Designing an antibody Fv against Arabidopsis SWAP1

The target is SUPPRESSOR-OF-WHITE-APRICOT/SURP RNA-binding domain containing protein 1 (SWAP1) from Arabidopsis thaliana.

Target sequence: LPADVAMELNGVLGNLNGTKESIKSAKIWFMQRSPFAPALAEALRDRVFAMDDSDRQMHIVYLANDILFDSLQRRTNLHEFDNEALAFRPILGSMLGRIYHFPQNKEENQSRLEKILQFWASKEVFDQDTISSLEKEMKSGP

Starting Fv, numbered sequentially along each chain: VH: QVQLQESGPGLVKPSQTLSLTCTVSGYSFTDYYIHWVRQAPGQGLEWMGSINPSGGSTSYNQKFKDRLTISKDTSKNQVVLTMTNMDPVDTATYYCARDLYFGEYYFDYWGHGTLVTVSS VL: DIVMTQTPLSLPVTPGEPASISCRASQSVSSYLAWYQQKPGQAPRLLIYDASNRATGIPPRFSGSGYGTDFTLTINNIESEDAAYYFCQQYDNYPYTFGEGTKVEIK

Here is the predicted structure of the unmutated complex.
Amino acid sequence: LPADVAMELNGVLGNLNGTKESIKSAKIWFMQRSPFAPALAEALRDRVFAMDDSDRQMHIVYLANDILFDSLQRRTNLHEFDNEALAFRPILGSMLGRIYHFPQNKEENQSRLEKILQFWASKEVFDQDTISSLEKEMKSGP
Amino acid sequence: QVQLQESGPGLVKPSQTLSLTCTVSGYSFTDYYIHWVRQAPGQGLEWMGSINPSGGSTSYNQKFKDRLTISKDTSKNQVVLTMTNMDPVDTATYYCARDLYFGEYYFDYWGHGTLVTVSS
Amino acid sequence: DIVMTQTPLSLPVTPGEPASISCRASQSVSSYLAWYQQKPGQAPRLLIYDASNRATGIPPRFSGSGYGTDFTLTINNIESEDAAYYFCQQYDNYPYTFGEGTKVEIK
Repeated sequence: LPADVAMELNGVLGNLNGTKESIKSAKIWFMQRSPFAPALAEALRDRVFAMDDSDRQMHIVYLANDILFDSLQRRTNLHEFDNEALAFRPILGSMLGRIYHFPQNKEENQSRLEKILQFWASKEVFDQDTISSLEKEMKSGP
Repeated sequence: QVQLQESGPGLVKPSQTLSLTCTVSGYSFTDYYIHWVRQAPGQGLEWMGSINPSGGSTSYNQKFKDRLTISKDTSKNQVVLTMTNMDPVDTATYYCARDLYFGEYYFDYWGHGTLVTVSS
Repeated sequence: DIVMTQTPLSLPVTPGEPASISCRASQSVSSYLAWYQQKPGQAPRLLIYDASNRATGIPPRFSGSGYGTDFTLTINNIESEDAAYYFCQQYDNYPYTFGEGTKVEIK
């Protein structure tokens, strides 16, 4: 990941504050750097692991959600994952798992993450086998 | 059952402060943003602002930013709209509405609305 | 602000026939557009989200289409209970904005 893109990402994530405005702005920035999507997705997962505030962790999940819906609307073949879906698939299980087992707001966040997975299934962001894998990875403890 | 209910005064004098309360039930309060939307008689709908149920962050239509405050009381499942310096042009039905904290950007449930008349 | 222009503002309809309402945005809103129905003395009811998806419990005679700036709500096989105001709303950018509404009435 180029150093200038990494610095821009830090600024973008520093501006996330839980408003839909801030999440949409971050999503627009991310989509403009689509060639870096795999490295950026890993950086988002790493940021969630470094955070000690589950509200801030959830903001990154909502950003990932917004990115996945934007990319889904651009998908040319519903049977194939688009670029951003492919970039997020390998890191989502561990990202969600970190929050699922985080002690702050645990019960509420577990419910939210389960709803998000079902939401992704209902919108066909990922196929059902992928959703089942993500759910299993999320719930399996350390 | 999901319910949103607006309450507050039906009549406010010019220059006074309006306070309206949206009480919600039938779902987890922190899962949905609460928005305020108003509708002047014979006019269309106007989005005023919203509050994030987790952490309390707010967004305001710039038209109202100097006199509108949206706040929450999680223990009562309530969101409060406060608007200062009311004017007769602010006469409208005020609705609260929810959108999902993630993934949904539209209003799936609305309150029944409360009419606020601003006159002397 | 993104201006949402609805046409027509008044739409007399005959039961059993189709009706269409147009909504035009002053700039692209992608698919971030919803349609609402509002009957007198009632809150708005969500019909369509993301331009073309029916909300839960909405009959299949309601459909939405469009992308970018031009959107259409279609009501096939109009029923008398469909007499109401209909509004579009964009949620692409703040402030969220609504069309002026279309009054659908049985003629």

Every structure here comes from a model, and every effect on binding is computed from those structures rather than measured.

What happens when two side chains grow, in heavy S57Y with light Y94W?

Result: The mutant ranks about level with the starting design, which remains the template. Heavy Tyr57 trades serine's hydrogen bond to the target's Asn17 backbone for packing against Asn17, Gly18, Thr19 and His59. Light Trp94 adds contact with target Lys20 and a hydrogen bond to Glu21. Touching more of the target brings no evident benefit here.

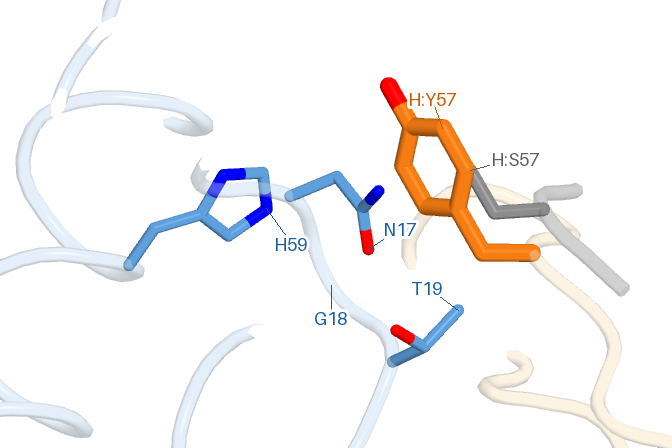
Heavy S57Y beside target Asn17, Gly18, Thr19 and His59, with the old side chain gray, the new one orange and target residues blue. In every panel, a dashed line is a polar contact in that particular model; some don't hold up in repeat predictions, and the text doesn't count them.

What does removing a single hydroxyl do, in light Y94F?

Result: The edit is predicted to improve binding, and this mutant becomes the template. Tyrosine rests against target Glu21, whereas phenylalanine also reaches Lys20. A less polar ring may suit the hydrocarbon stems of these charged residues. Elsewhere, heavy Ser54 gains a hydrogen bond to target Arg112.

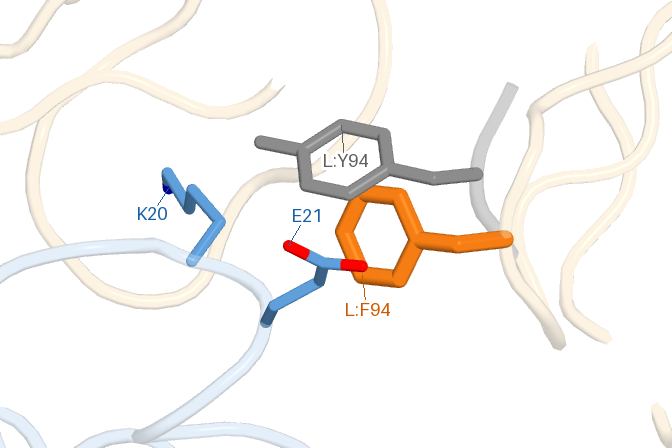
Light Y94F beside target Lys20 and Glu21.

How does heavy S50D with light F94W compare?

Result: Predicted binding is essentially unchanged, and the template stays. Heavy position 50 makes no lasting target contact as either residue. Light Trp94 extends to target Lys24, while heavy Tyr105 loses its packing against target Asp66, so gain and loss may cancel.

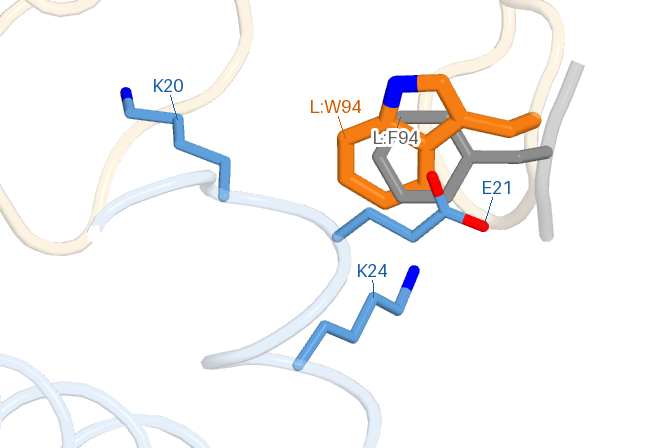
Light F94W with target Lys20, Glu21 and Lys24.

What if one tyrosine goes and another arrives, in heavy Y33D/S54Y?

Result: The mutant ranks about the same and is set aside. Heavy Asp33 loses tyrosine's hydrogen bond to the target's Gly18 backbone and only grazes Lys20. Heavy Tyr54 keeps serine's bond to target Arg112 and adds others to Asp55 and Asn109, perhaps compensating.

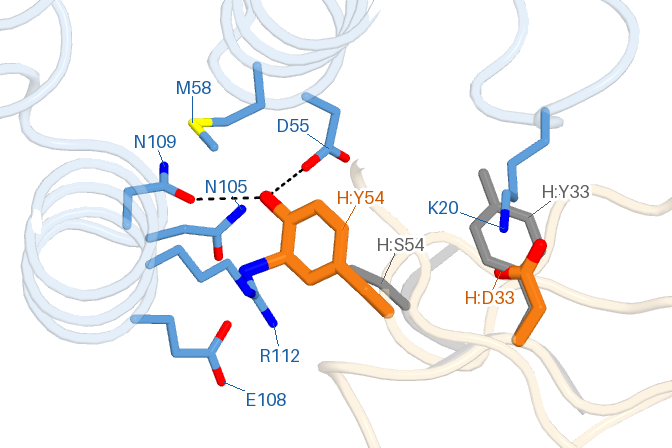
Heavy Y33D/S54Y among target residues including Lys20, Asp55, Asn109 and Arg112.

Where would you place heavy S54D/G55S with light F94W?

Result: It ranks far lower than the template. The complex cannot be modelled with confidence, so contacts cannot explain the drop. Heavy Asp54 might be repelled by target Asp55 and Glu108, or the loop might need glycine's flexibility, but both ideas are conjecture.

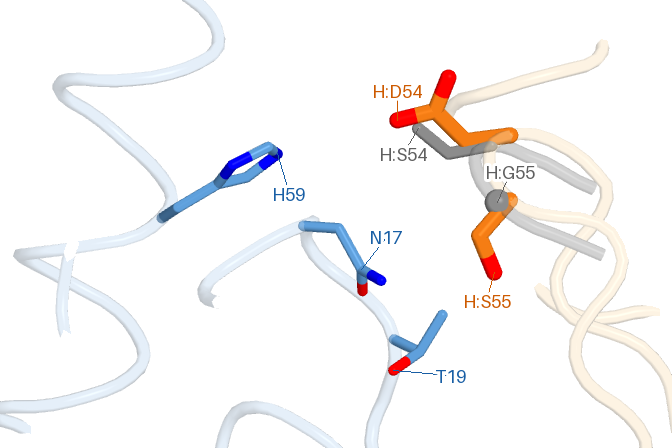
Heavy S54D/G55S, with the old binder laid onto the new pose, near target Asn17, Thr19 and His59.

What comes of changing two aromatic rings, in heavy Y101F with light F94W?

Result: This mutant is predicted to bind better, and both edits enter the template. Heavy Phe101 keeps tyrosine's contacts with target Tyr62 and Arg112 and adds Lys115 and Ile116, while light Trp94 again reaches target Lys24. A plain ring plausibly suits the aromatic and aliphatic surface around target Tyr62, although the heavy edit is not tested alone.

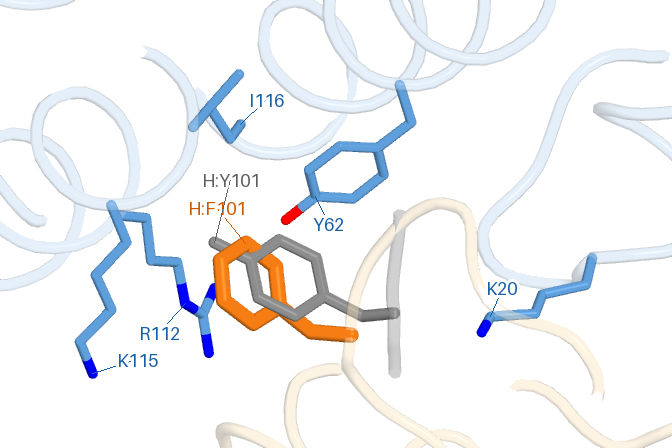
Heavy Y101F with target Tyr62, Arg112, Lys115 and Ile116.

How does the interface take two added hydroxyls, in heavy F101Y/G103S?

Result: The pair is predicted to impair binding. Heavy Tyr101 bonds to the target's Arg112 backbone but lets go of Lys115 and Ile116. Heavy Ser103 meets target Phe119, where glycine only brushes Lys20, Asn65 and Asp66. Lost nonpolar packing may outweigh the new contacts, though either edit could be responsible.

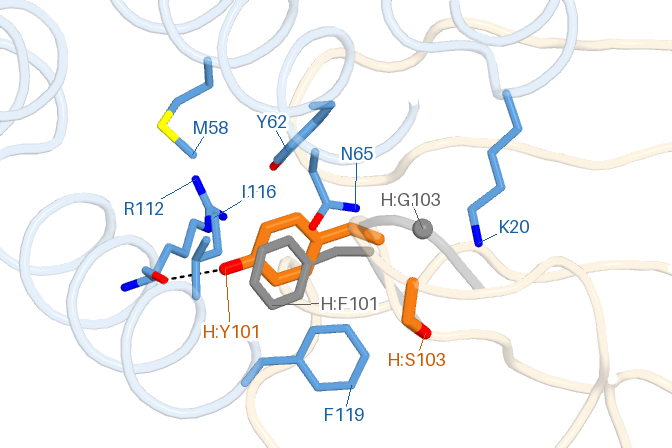
Heavy F101Y/G103S near target Tyr62, Arg112, Ile116 and Phe119.

And what about heavy Y33W/F101Y?

Result: This mutant ranks far lower. Heavy Trp33 lies against target Thr19 and Lys20 but lacks tyrosine's bond to the Gly18 backbone. Heavy Tyr101 retains only target Tyr62, and heavy Asp31 loses its salt bridge to target Arg112. Weakening two patches at once may explain the size of the fall.

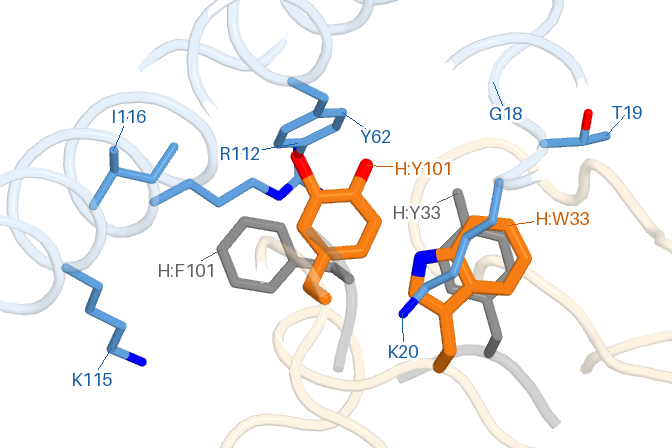
Heavy Y33W/F101Y with target Gly18, Thr19, Lys20, Tyr62 and Arg112.

What would you expect from heavy F101H alone?

Result: It is predicted to diminish binding, so the template keeps phenylalanine. Histidine touches and hydrogen bonds to target Tyr62 but gives up Arg112, Lys115 and Ile116. A smaller, more polar ring seems a poorer match for the carbon-rich surface these side chains offer.

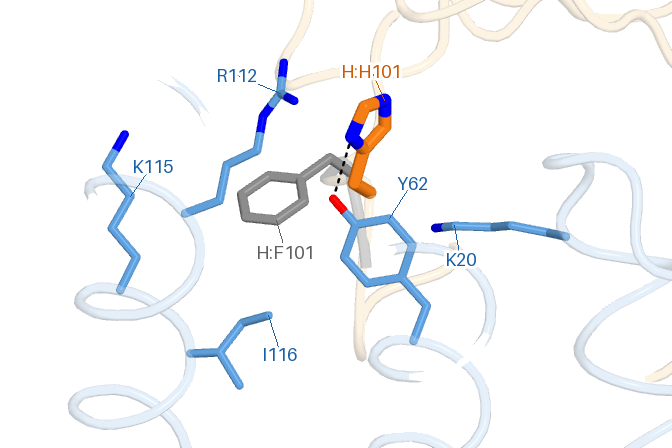
Heavy F101H beside target Tyr62, Arg112, Lys115 and Ile116.

How does heavy S54R/S57Q/E104Q with light W94F fare?

Result: The combination is predicted to boost binding greatly, and all four edits pass into the template. Where serine bonds to target Arg112, heavy Arg54 forms salt bridges with target Asp55 and Glu108, bonds to Asn109 and leans on Asn105, despite the like charge of Arg112 nearby. Heavy Gln57 adds target Asn17 to its Gly18 contact. Heavy Gln104 sheds a charge while keeping the backbone bond to target Lys20, and light Phe94 preserves tryptophan's contacts. The salt bridges are an attractive explanation, but no edit can be credited separately.

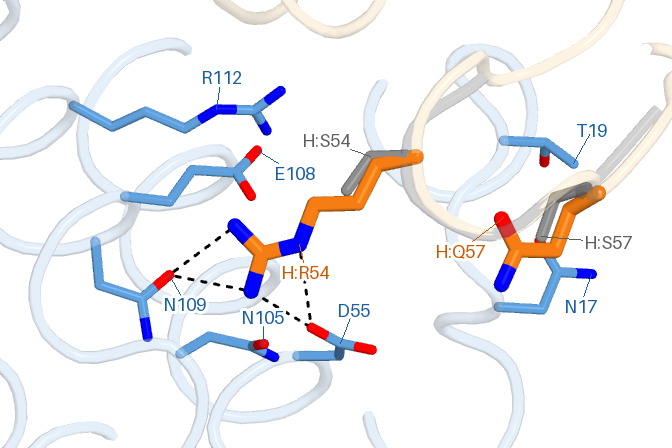
Heavy S54R/S57Q among target Asn17, Asp55, Glu108, Asn109 and Arg112.

What follows from the acidic edits heavy S28D and light S30D/D92E?

Result: The mutant is predicted to bind worse. Light Asp30, unlike serine, reaches the target, pairing with Arg74 but approaching the negative Asp70. Heavy position 28 stays out of contact, and light position 92 still only skims target Lys24. Repulsion may contribute, as may the loss of heavy Arg54's salt bridge to target Asp55.

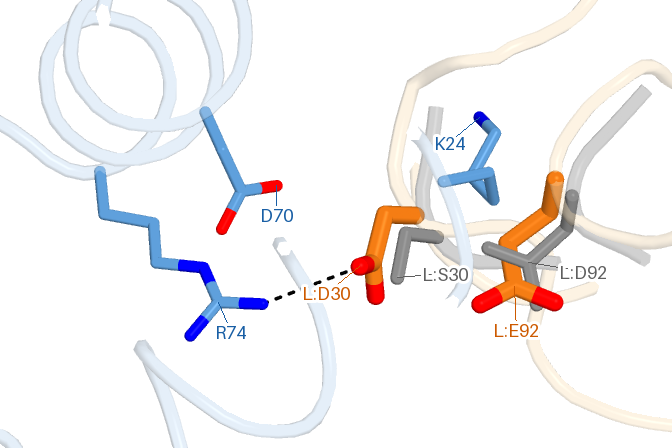
Light S30D/D92E with target Lys24, Asp70 and Arg74.

Where does heavy N52H/F101Y/Q104E land?

Result: It ranks far lower than the template. Heavy His52 merely touches target Gly18, where asparagine bonds to its backbone. Heavy Tyr101 exchanges target Lys115 for Ile116 and bonds to the Arg112 backbone, and heavy Glu104 adds contact with target Phe119. The lost bond, the hydroxyl and the restored charge could each carry a cost.

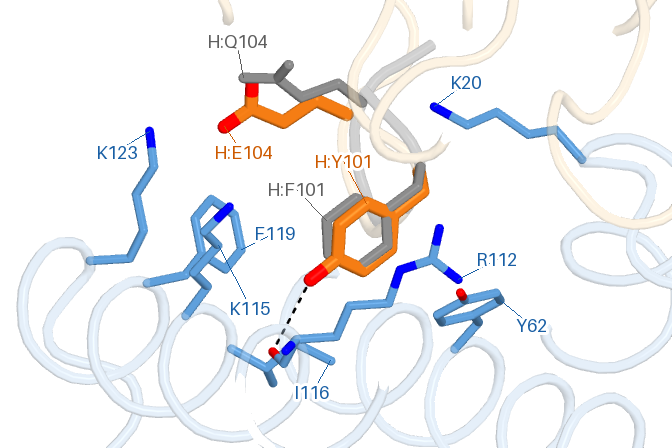
Heavy F101Y/Q104E near target Tyr62, Arg112, Lys115, Ile116 and Phe119.

What does heavy S28D do by itself?

Result: The ranking holds about steady, and the edit is not kept. Neither serine nor aspartate engages the target consistently. This suggests that the light edits lie behind the decline of the earlier acidic mutant.

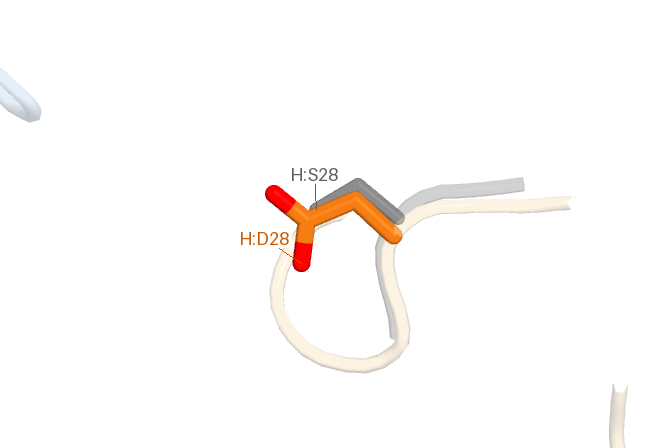
Heavy S28D, with no target residue close enough to be drawn.

How would you judge heavy Q57D/F101W/Q104E?

Result: These edits are predicted to impair binding. Heavy Asp57 keeps glutamine's neighbours and adds a bond to the target's Gly18 backbone, heavy Trp101 adds target Ile116, and heavy Glu104 adds target Phe119. Such gains do not explain the outcome.

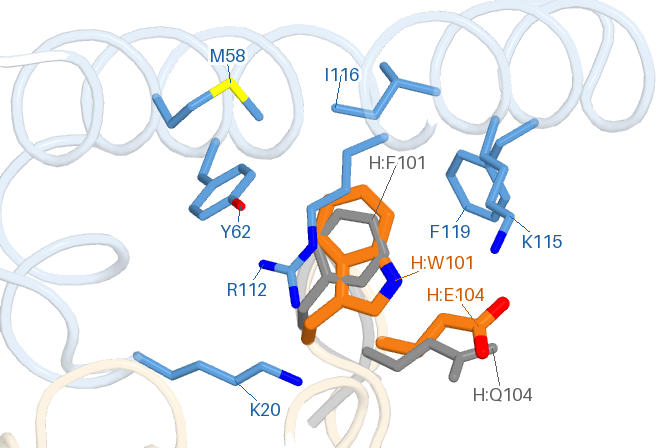
Heavy F101W/Q104E with target Lys20, Tyr62, Arg112, Ile116 and Phe119.

The best design overall carries heavy S54R/S57Q/Y101F/E104Q and light Y94F. It ranks far higher than the start, and its interface is modelled with confidence.

Final sequence: VH: QVQLQESGPGLVKPSQTLSLTCTVSGYSFTDYYIHWVRQAPGQGLEWMGSINPRGGQTSYNQKFKDRLTISKDTSKNQVVLTMTNMDPVDTATYYCARDLFFGQYYFDYWGHGTLVTVSS VL: DIVMTQTPLSLPVTPGEPASISCRASQSVSSYLAWYQQKPGQAPRLLIYDASNRATGIPPRFSGSGYGTDFTLTINNIESEDAAYYFCQQYDNFPYTFGEGTKVEIK

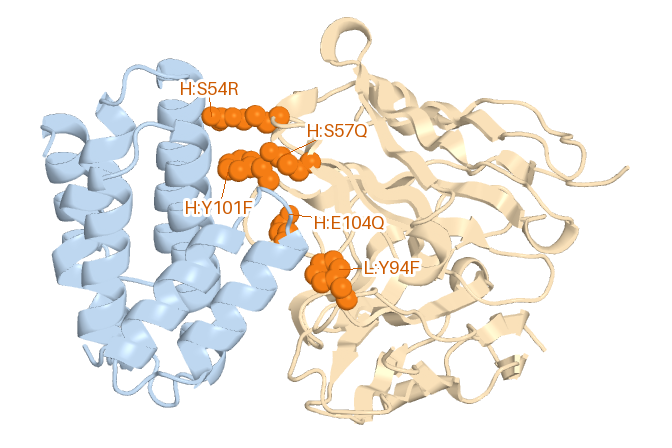
The final complex, with the target pale blue, the binder pale orange and side chains that differ from the start as orange spheres.

What, then, does SWAP1 want from a binder? The predictions favor phenylalanines at heavy 101 and 102, covering target Tyr62, Ile116, Phe119 and the adjacent Arg112 and Lys115. They also favor phenylalanine over tyrosine at light 94, against target Lys20 and Glu21.

Around these rings, the favored design matches charges: heavy Asp31 with target Arg112 and Lys115, heavy Asp99 with target Lys20, and heavy Arg54 with target Asp55 and Glu108. That arginine is supported only as part of a set that includes glutamines at heavy 57 and 104. Heavy Tyr33 and Asn52 supply hydrogen bonds to the target's Gly18 backbone, and heavy Tyr105 supplies one to target Asp66.

The predictions argue against histidine at heavy 101. Less directly, since the edits come in groups, they discourage tyrosine or tryptophan there, trading the bonds to target Gly18 for bulkier rings, placing an acid near target Asp70, and combining heavy S54D/G55S. Extra contacts alone do not promise better predicted binding.